Side-chain changes in a minibinder for a Bacteroidota ferredoxin domain protein

The target was a (2Fe-2S) ferredoxin domain-containing protein from Bacteroidota, or possibly one domain of it. Its site comprised the N-terminal segment together with neighbouring strands and loops.

Target sequence: MSKTIHFPLQVIYGCSGSKCQKRGGKEIRKIMREELKMAGLKDQVEIVKTECTDRCKHGPIFCLQPQNIWLHDMSESQILQVFREKVLGK

Starting minibinder, 94 residues: MSLREKLMELFEEAFDEAEENDLSPIEFLRRFIEKNRDLLIKARILERSYGSDSQIGMMIFKDGDEVFQADVFLNPDEDEDDEENLHVFIFQIQ

Computed backbone of the complex, before any changes:
Amino acid sequence: MSKTIHFPLQVIYGCSGSKCQKRGGKEIRKIMREELKMAGLKDQVEIVKTECTDRCKHGPIFCLQPQNIWLHDMSESQILQVFREKVLGK
Amino acid sequence: MSLREKLMELFEEAFDEAEENDLSPIEFLRRFIEKNRDLLIKARILERSYGSDSQIGMMIFKDGDEVFQADVFLNPDEDEDDEENLHVFIFQIQ
């Protein structure tokens, strides 16, 4: 069993439950990873899949840390807008 | 010594101890929390999915003006070739 310590500046938790993925959660994570890479933040921001939070009908579900911002009942463009503002600083 | 450096040392030592004593992830968390109570302002063992690739613990550390959160996951990644990986994500919140 490997044990790994990560010290990111920020963490993005994204629900990977099947309902959240059907609502586009996986595609949004892909876009986030691409934009982090382009911004040179790949090593400073971790995107972590989480299990279903029982709120998947409000999906896709994301949580931004350390800000403790929960994203639900949002479109892809709304989620990415928050990500760009709060994580990329745009 | 910064809280970041203290936490690195504490988790590395605890990982070595867990390997030497063949501790389960939950036993690791319980012992770690008990041993480091003086730095902790909040700690939770999350019982939803013992042994799964989900979050199994959360801790908040404080030392002076520095506050850090550690979220502990068992197998958090989507494309794992290994069946058992413990990941600790430690980030500053204050």

All structures and changes in binding described here were predicted by computation, and none was observed in an experiment.

In the starting model, the binder's fourth strand paired with the target backbone at Ser2, Thr4 and His6. Its first helix covered target Lys3, Ile5 and Phe7, and its third strand faced target Tyr13, Val48 and Thr50. Each candidate was made from the working design, the best so far, and its changes were kept only if it ranked better.

The first candidate combined Ile60Glu and Ile90Leu. Ile60, in the second strand, had no stable target contact, while Ile90, in the fourth, lay against target Ile5 and Phe7 and paired with the His6 backbone. It ranked worse. Leu90 kept those contacts and Glu60 made no lasting ones, so the contacts did not explain the decline.

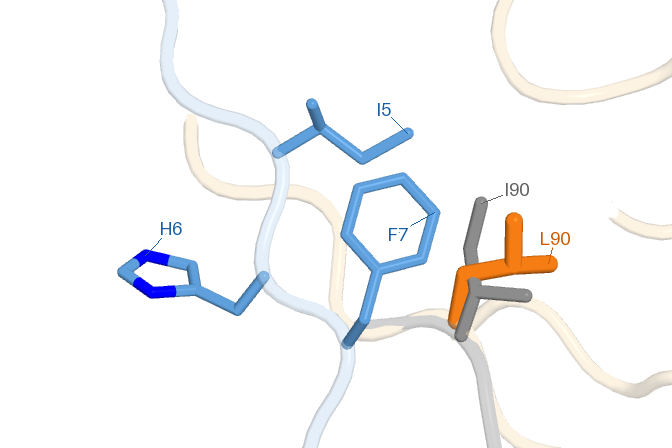
Ile90Leu beside target Ile5, His6 and Phe7, with the old side chain gray, the new one orange and target residues blue. Each close-up shows one of several predicted models, with close polar atoms joined by dashes; the text counts only contacts that most of the models share.

Ser54Ala and Phe73Tyr altered a loop serine that grazed target Glu51 and a third-strand ring resting on target Tyr13, Val48 and Thr50. The pair ranked far worse. Tyr73 retained only Val48, and binder Glu78 lost its salt bridge to target Arg33. The added hydroxyl may have fitted poorly, although Ala54, now without steady contact, could have contributed.

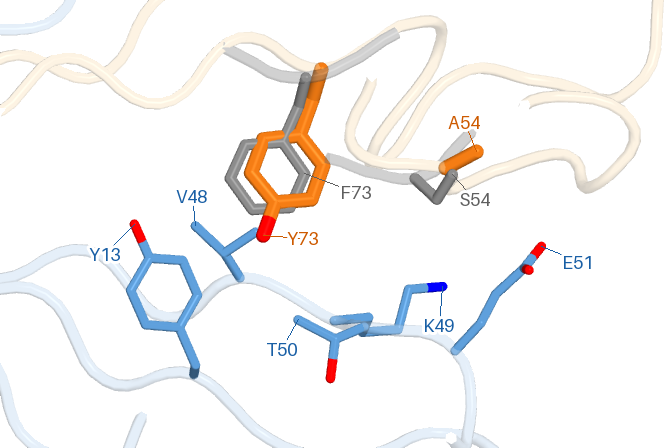
Phe73Tyr and Ser54Ala with target Tyr13, Val48, Thr50 and Glu51.

Asp77Phe, at a loop position brushing target Lys49, accompanied Ile90Phe, over target Ile5 and Phe7. This candidate ranked far worse and could not be placed reliably on the target. A ring may have been too bulky at position 90, but its effect was not isolated.

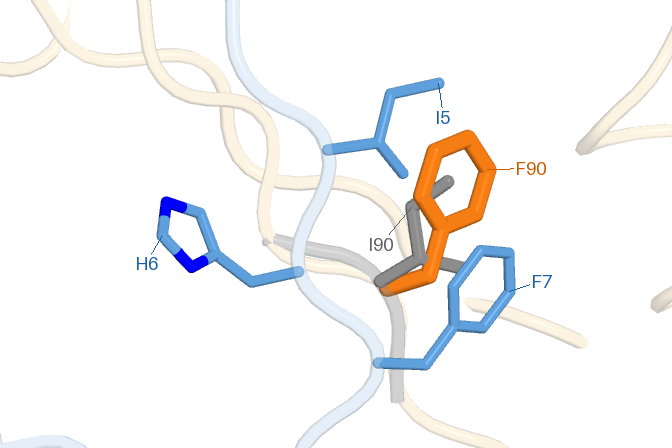
Ile90Phe with target Ile5, His6 and Phe7.

Asp71Tyr replaced a third-strand aspartate that lay against target Tyr13 and hydrogen-bonded to it. The ranking was far worse, and no dependable complex emerged. A short carboxylate is a good acceptor for a tyrosine hydroxyl, and a large ring probably could not reproduce that arrangement.

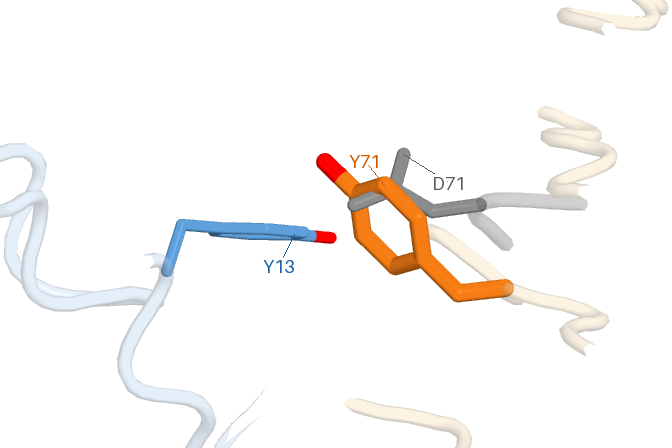
Asp71Tyr with target Tyr13.

Ile90Ser put a small polar residue where isoleucine had met target Ile5 and Phe7. It ranked far worse, leaving the binding mode uncertain. Serine can form the same backbone bonds, so the loss of nonpolar bulk was the likely cause.

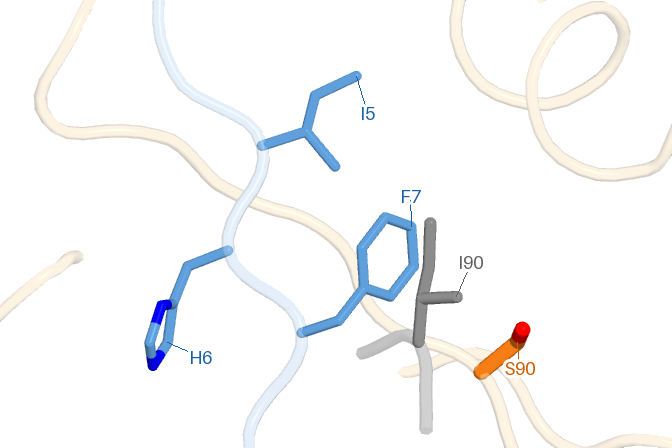
Ile90Ser with target Ile5, His6 and Phe7.

Asp71Phe and Asp77Ile exchanged the aspartates beside target Tyr13 and Lys49, respectively, for hydrophobic residues. Together they ranked far worse, with no trustworthy placement. Phenylalanine cannot replace the hydrogen bond to Tyr13, which plausibly accounted for part of the drop.

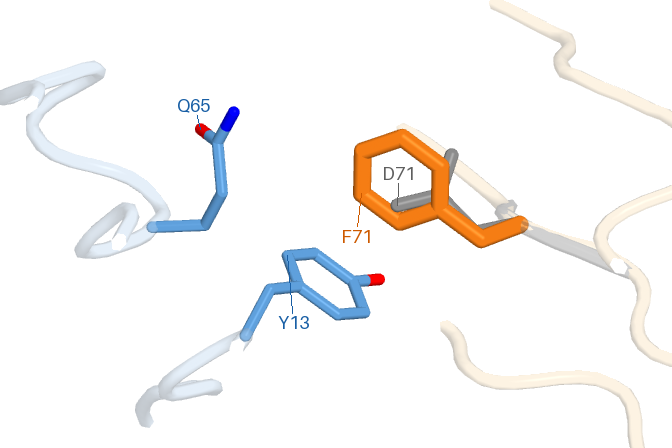
Asp71Phe, laid onto the earlier design's pose, with target Tyr13 and Gln65.

Leu46Ala, at a first-strand position without steady target contact, came with Phe73Leu, which replaced the ring on target Tyr13, Val48 and Thr50. The candidate ranked better and became the working design. Leu73 touched only Tyr13, so broader contact at this position was not the explanation. A smaller nonpolar side chain may have seated more easily, or Ala46 may have acted through the binder's fold.

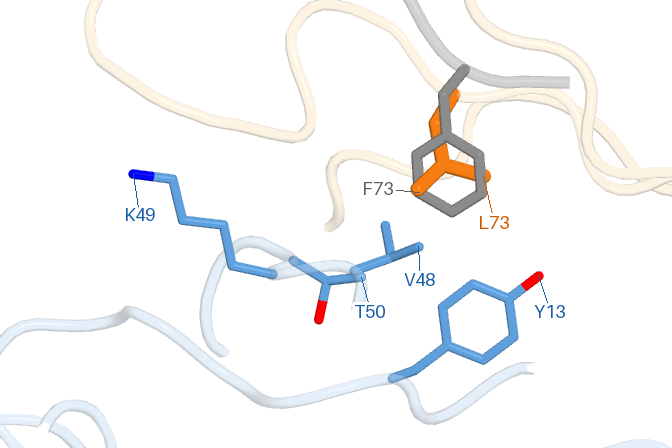
Phe73Leu with target Tyr13, Val48, Lys49 and Thr50.

Next came Glu78Arg and Leu86Pro. Loop residue Glu78 now only skimmed target Lys49, whereas fourth-strand Leu86 touched target Met1 and paired with Ser2 and Thr4. The ranking was about the same. The binder shifted, with Pro86 against target His6 and Arg78 in a backbone hydrogen bond with Lys49. Proline, which lacks an amide hydrogen, gave up the pairing, but new contacts from binder Phe89 and Phe91 to target Pro8 may have compensated.

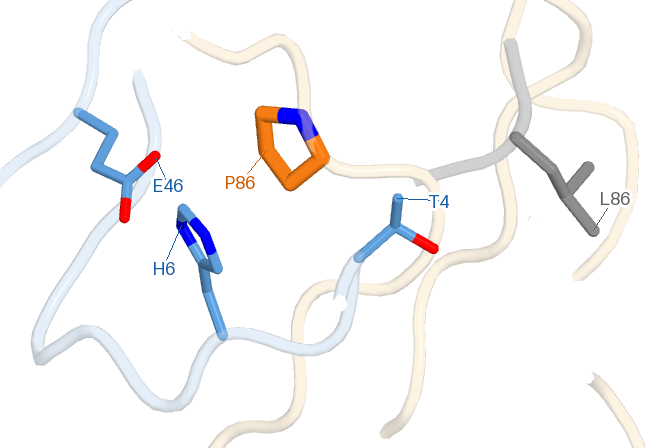
Leu86Pro with target Thr4, His6 and Glu46, the old binder laid onto the new pose.

Phe15Ile changed a first-helix residue covering target Lys3 and Ile5, and was paired with Ile90Leu, beside target Ile5 and Phe7. This ranked worse. Ile15 kept both partners, while Leu90 lost Ile5. Both candidates carrying Leu90 had declined, suggesting a preference for isoleucine's branching, though neither tested it alone.

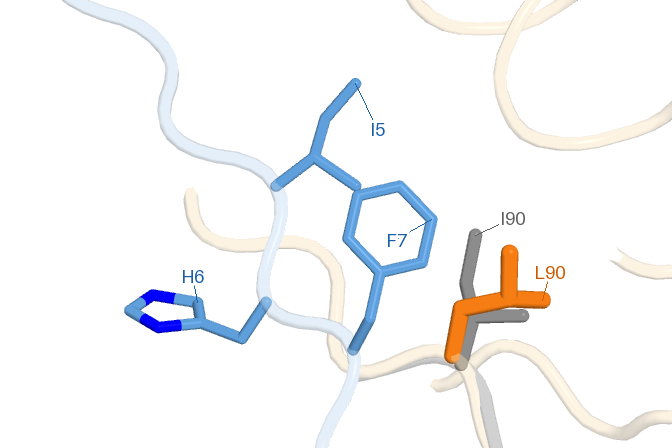
Ile90Leu with target Ile5, His6 and Phe7.

Glu78Gln neutralized the loop residue that lightly touched target Lys49. The ranking hardly moved. Gln78 had no persistent contact, and the charge apparently mattered little in this design.

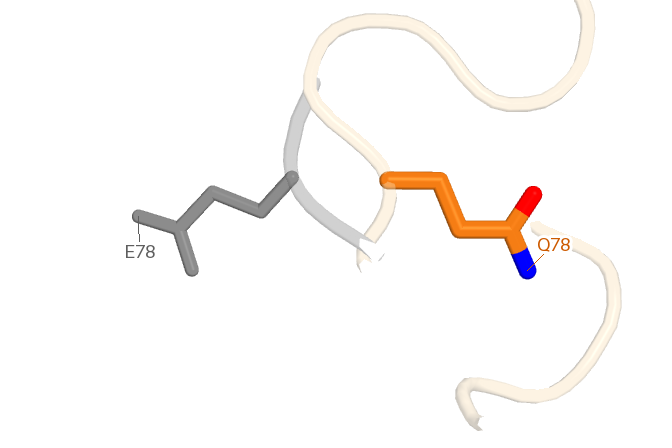
Glu78Gln, the old binder laid onto the new pose, with no target residue near enough to draw.

His87Tyr enlarged a fourth-strand residue that hydrogen-bonded to target His6. It ranked far worse. Tyr87 leaned on target Thr4 without making that bond, probably because its hydroxyl lay too far out to substitute for a histidine nitrogen.

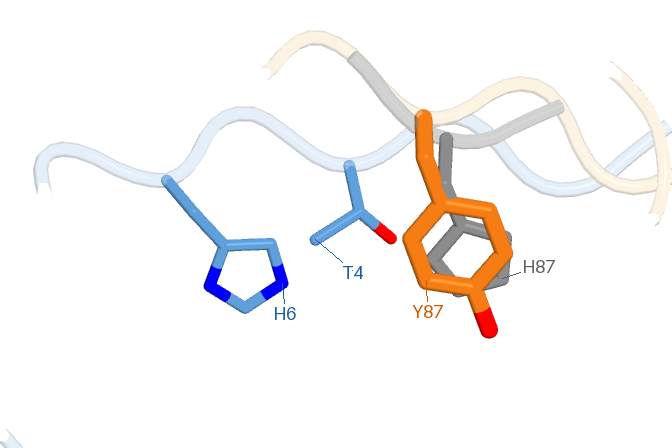
His87Tyr with target Thr4 and His6.

Asp71Arg and Ile90Trp replaced both the partner of target Tyr13 and the residue over target Ile5 and Phe7. The result ranked far worse and yielded no credible binding geometry. Either larger side chain could have crowded the interface.

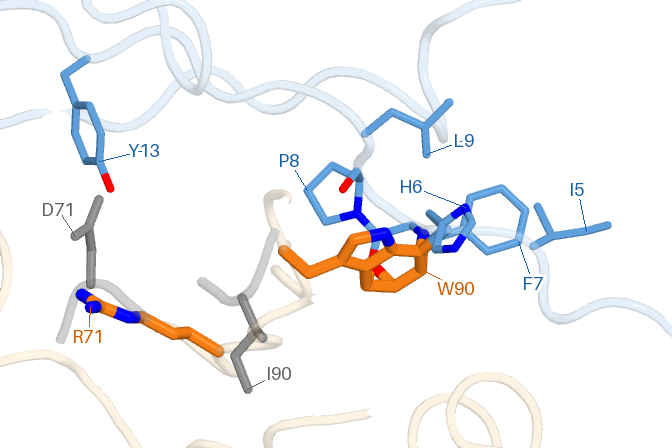
Ile90Trp and Asp71Arg with target Ile5 through Leu9 and Tyr13.

His87Phe and Phe89Asn altered fourth-strand neighbours, the first bonded to target His6 and the second lying across target His6, Glu46 and Val48. They ranked worse. In a shifted complex, Phe87 took up His6 and Glu46 while Asn89 met target Pro8. The new ring may have partly replaced the old one, but it offered no equivalent of the histidine's hydrogen bond.

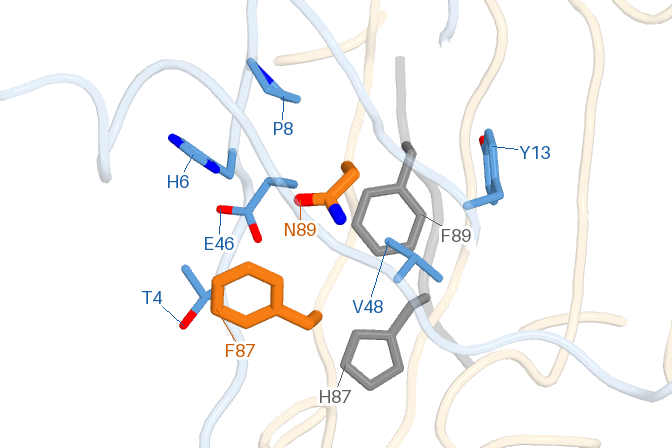
Phe89Asn and His87Phe with target His6, Pro8, Glu46 and Val48.

Phe15Arg, over target Lys3 and Ile5, was combined with Asp53Glu, in a loop just reaching target Thr50 and Glu51. The candidate ranked about level with the working design. Arg15 kept only Lys3, and binder Ile90 also lost Ile5. A backbone hydrogen bond between Glu53 and target Glu51, with added packing on target Lys3 and Phe7, may have offset this.

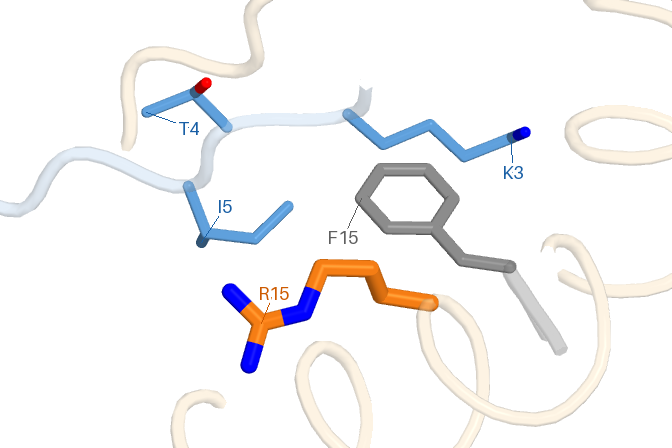
Phe15Arg with target Lys3, Thr4 and Ile5.

In the first helix, Arg4Leu and Phe11Leu replaced residues resting on target Phe7 and Ile5, respectively. These changes ranked far worse. Both leucines kept their partners, although binder Asp71 no longer packed against target Tyr13. The local contacts did not account for so large a fall.

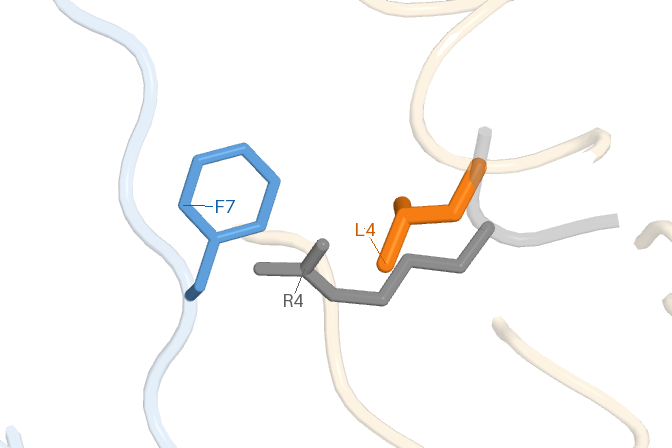
Arg4Leu with target Phe7.

Asp77Tyr and His87Thr changed the loop residue near target Lys49 and the hydrogen-bond partner of target His6. The ranking was essentially unchanged. Thr87 bonded to target Thr4 instead, Tyr77 made only glancing contacts, and binder Pro76 paired with the Lys49 backbone. One polar contact may have stood in for another.

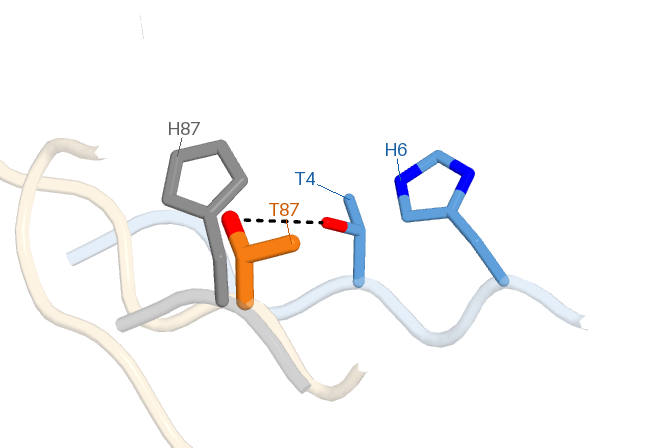
His87Thr with target Thr4 and His6.

Asp53Gly removed the loop side chain at the edge of target Thr50 and Glu51. It ranked better and was carried forward. Gly53 formed a backbone-to-backbone hydrogen bond with Glu51, and binder Asp77 gained a backbone bond with target Lys49, although binder Ile90 lost target Ile5. Glycine probably let the loop approach more freely while removing a negative charge near the target's glutamate.

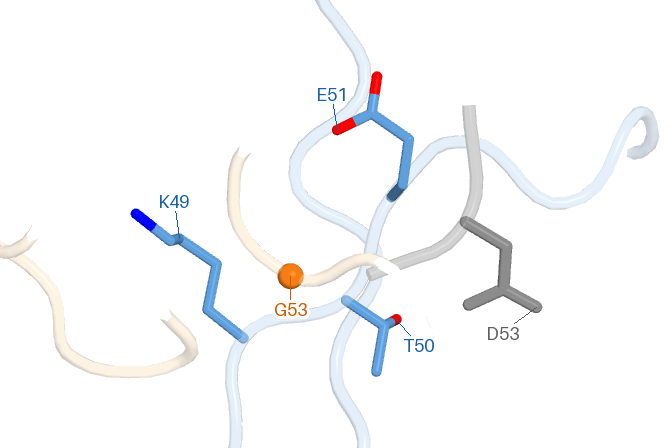
Asp53Gly with target Lys49, Thr50 and Glu51, the old binder laid onto the new pose.

Asn75Leu, at a third-strand position scarcely reaching target Lys49, came with His87Glu, where histidine now touched target Thr4 and His6 and bonded to the latter. The pair ranked better and was kept. Leu75 settled against target Val48, Glu87 preserved the His6 hydrogen bond, and binder Ser54 engaged target Thr50 and Glu51, while binder Asp77 and Glu78 lost contacts. The gain could have come from the hydrophobic contact, the carboxylate's pairing with histidine, or both.

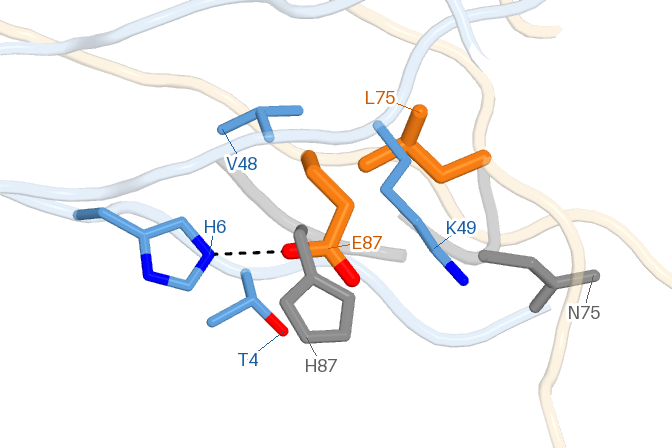
His87Glu and Asn75Leu with target Thr4, His6, Val48 and Lys49.

This candidate was the best overall. Carrying Leu46Ala, Asp53Gly, Phe73Leu, Asn75Leu and His87Glu, it ranked far better than the start, and its interface was predicted with confidence.

Final sequence: MSLREKLMELFEEAFDEAEENDLSPIEFLRRFIEKNRDLLIKARIAERSYGSGSQIGMMIFKDGDEVFQADVLLLPDEDEDDEENLEVFIFQIQ

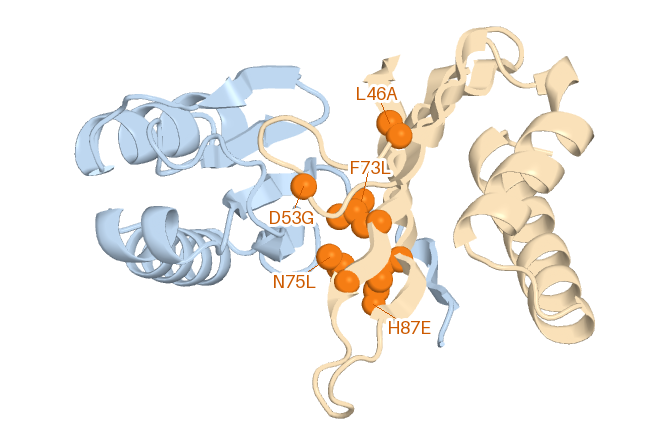
The final complex, with the target pale blue, the binder pale orange and side chains differing from the start as orange spheres.

The predictions favored a binder that paired its residues 86, 88 and 90 with the target's N-terminal backbone and enclosed target Ile5 and Phe7 with Ile90 and the helix residues Arg4, Met8, Phe11 and Phe15. Binder Phe89 and Phe91 extended the packing to target Val48 and Val11. The preferred third strand offered Asp71 and Leu73 to target Tyr13 and Leu75 to target Val48, though neither leucine was tested alone. Binder position 87 appeared to need a polar side chain able to bond to target His6 or Thr4, and position 53 did best as glycine. The predictions argued against large residues at binder position 71, tyrosine at 87 and possibly 73, leucine at 4 and 11 together, and every replacement tried for Ile90.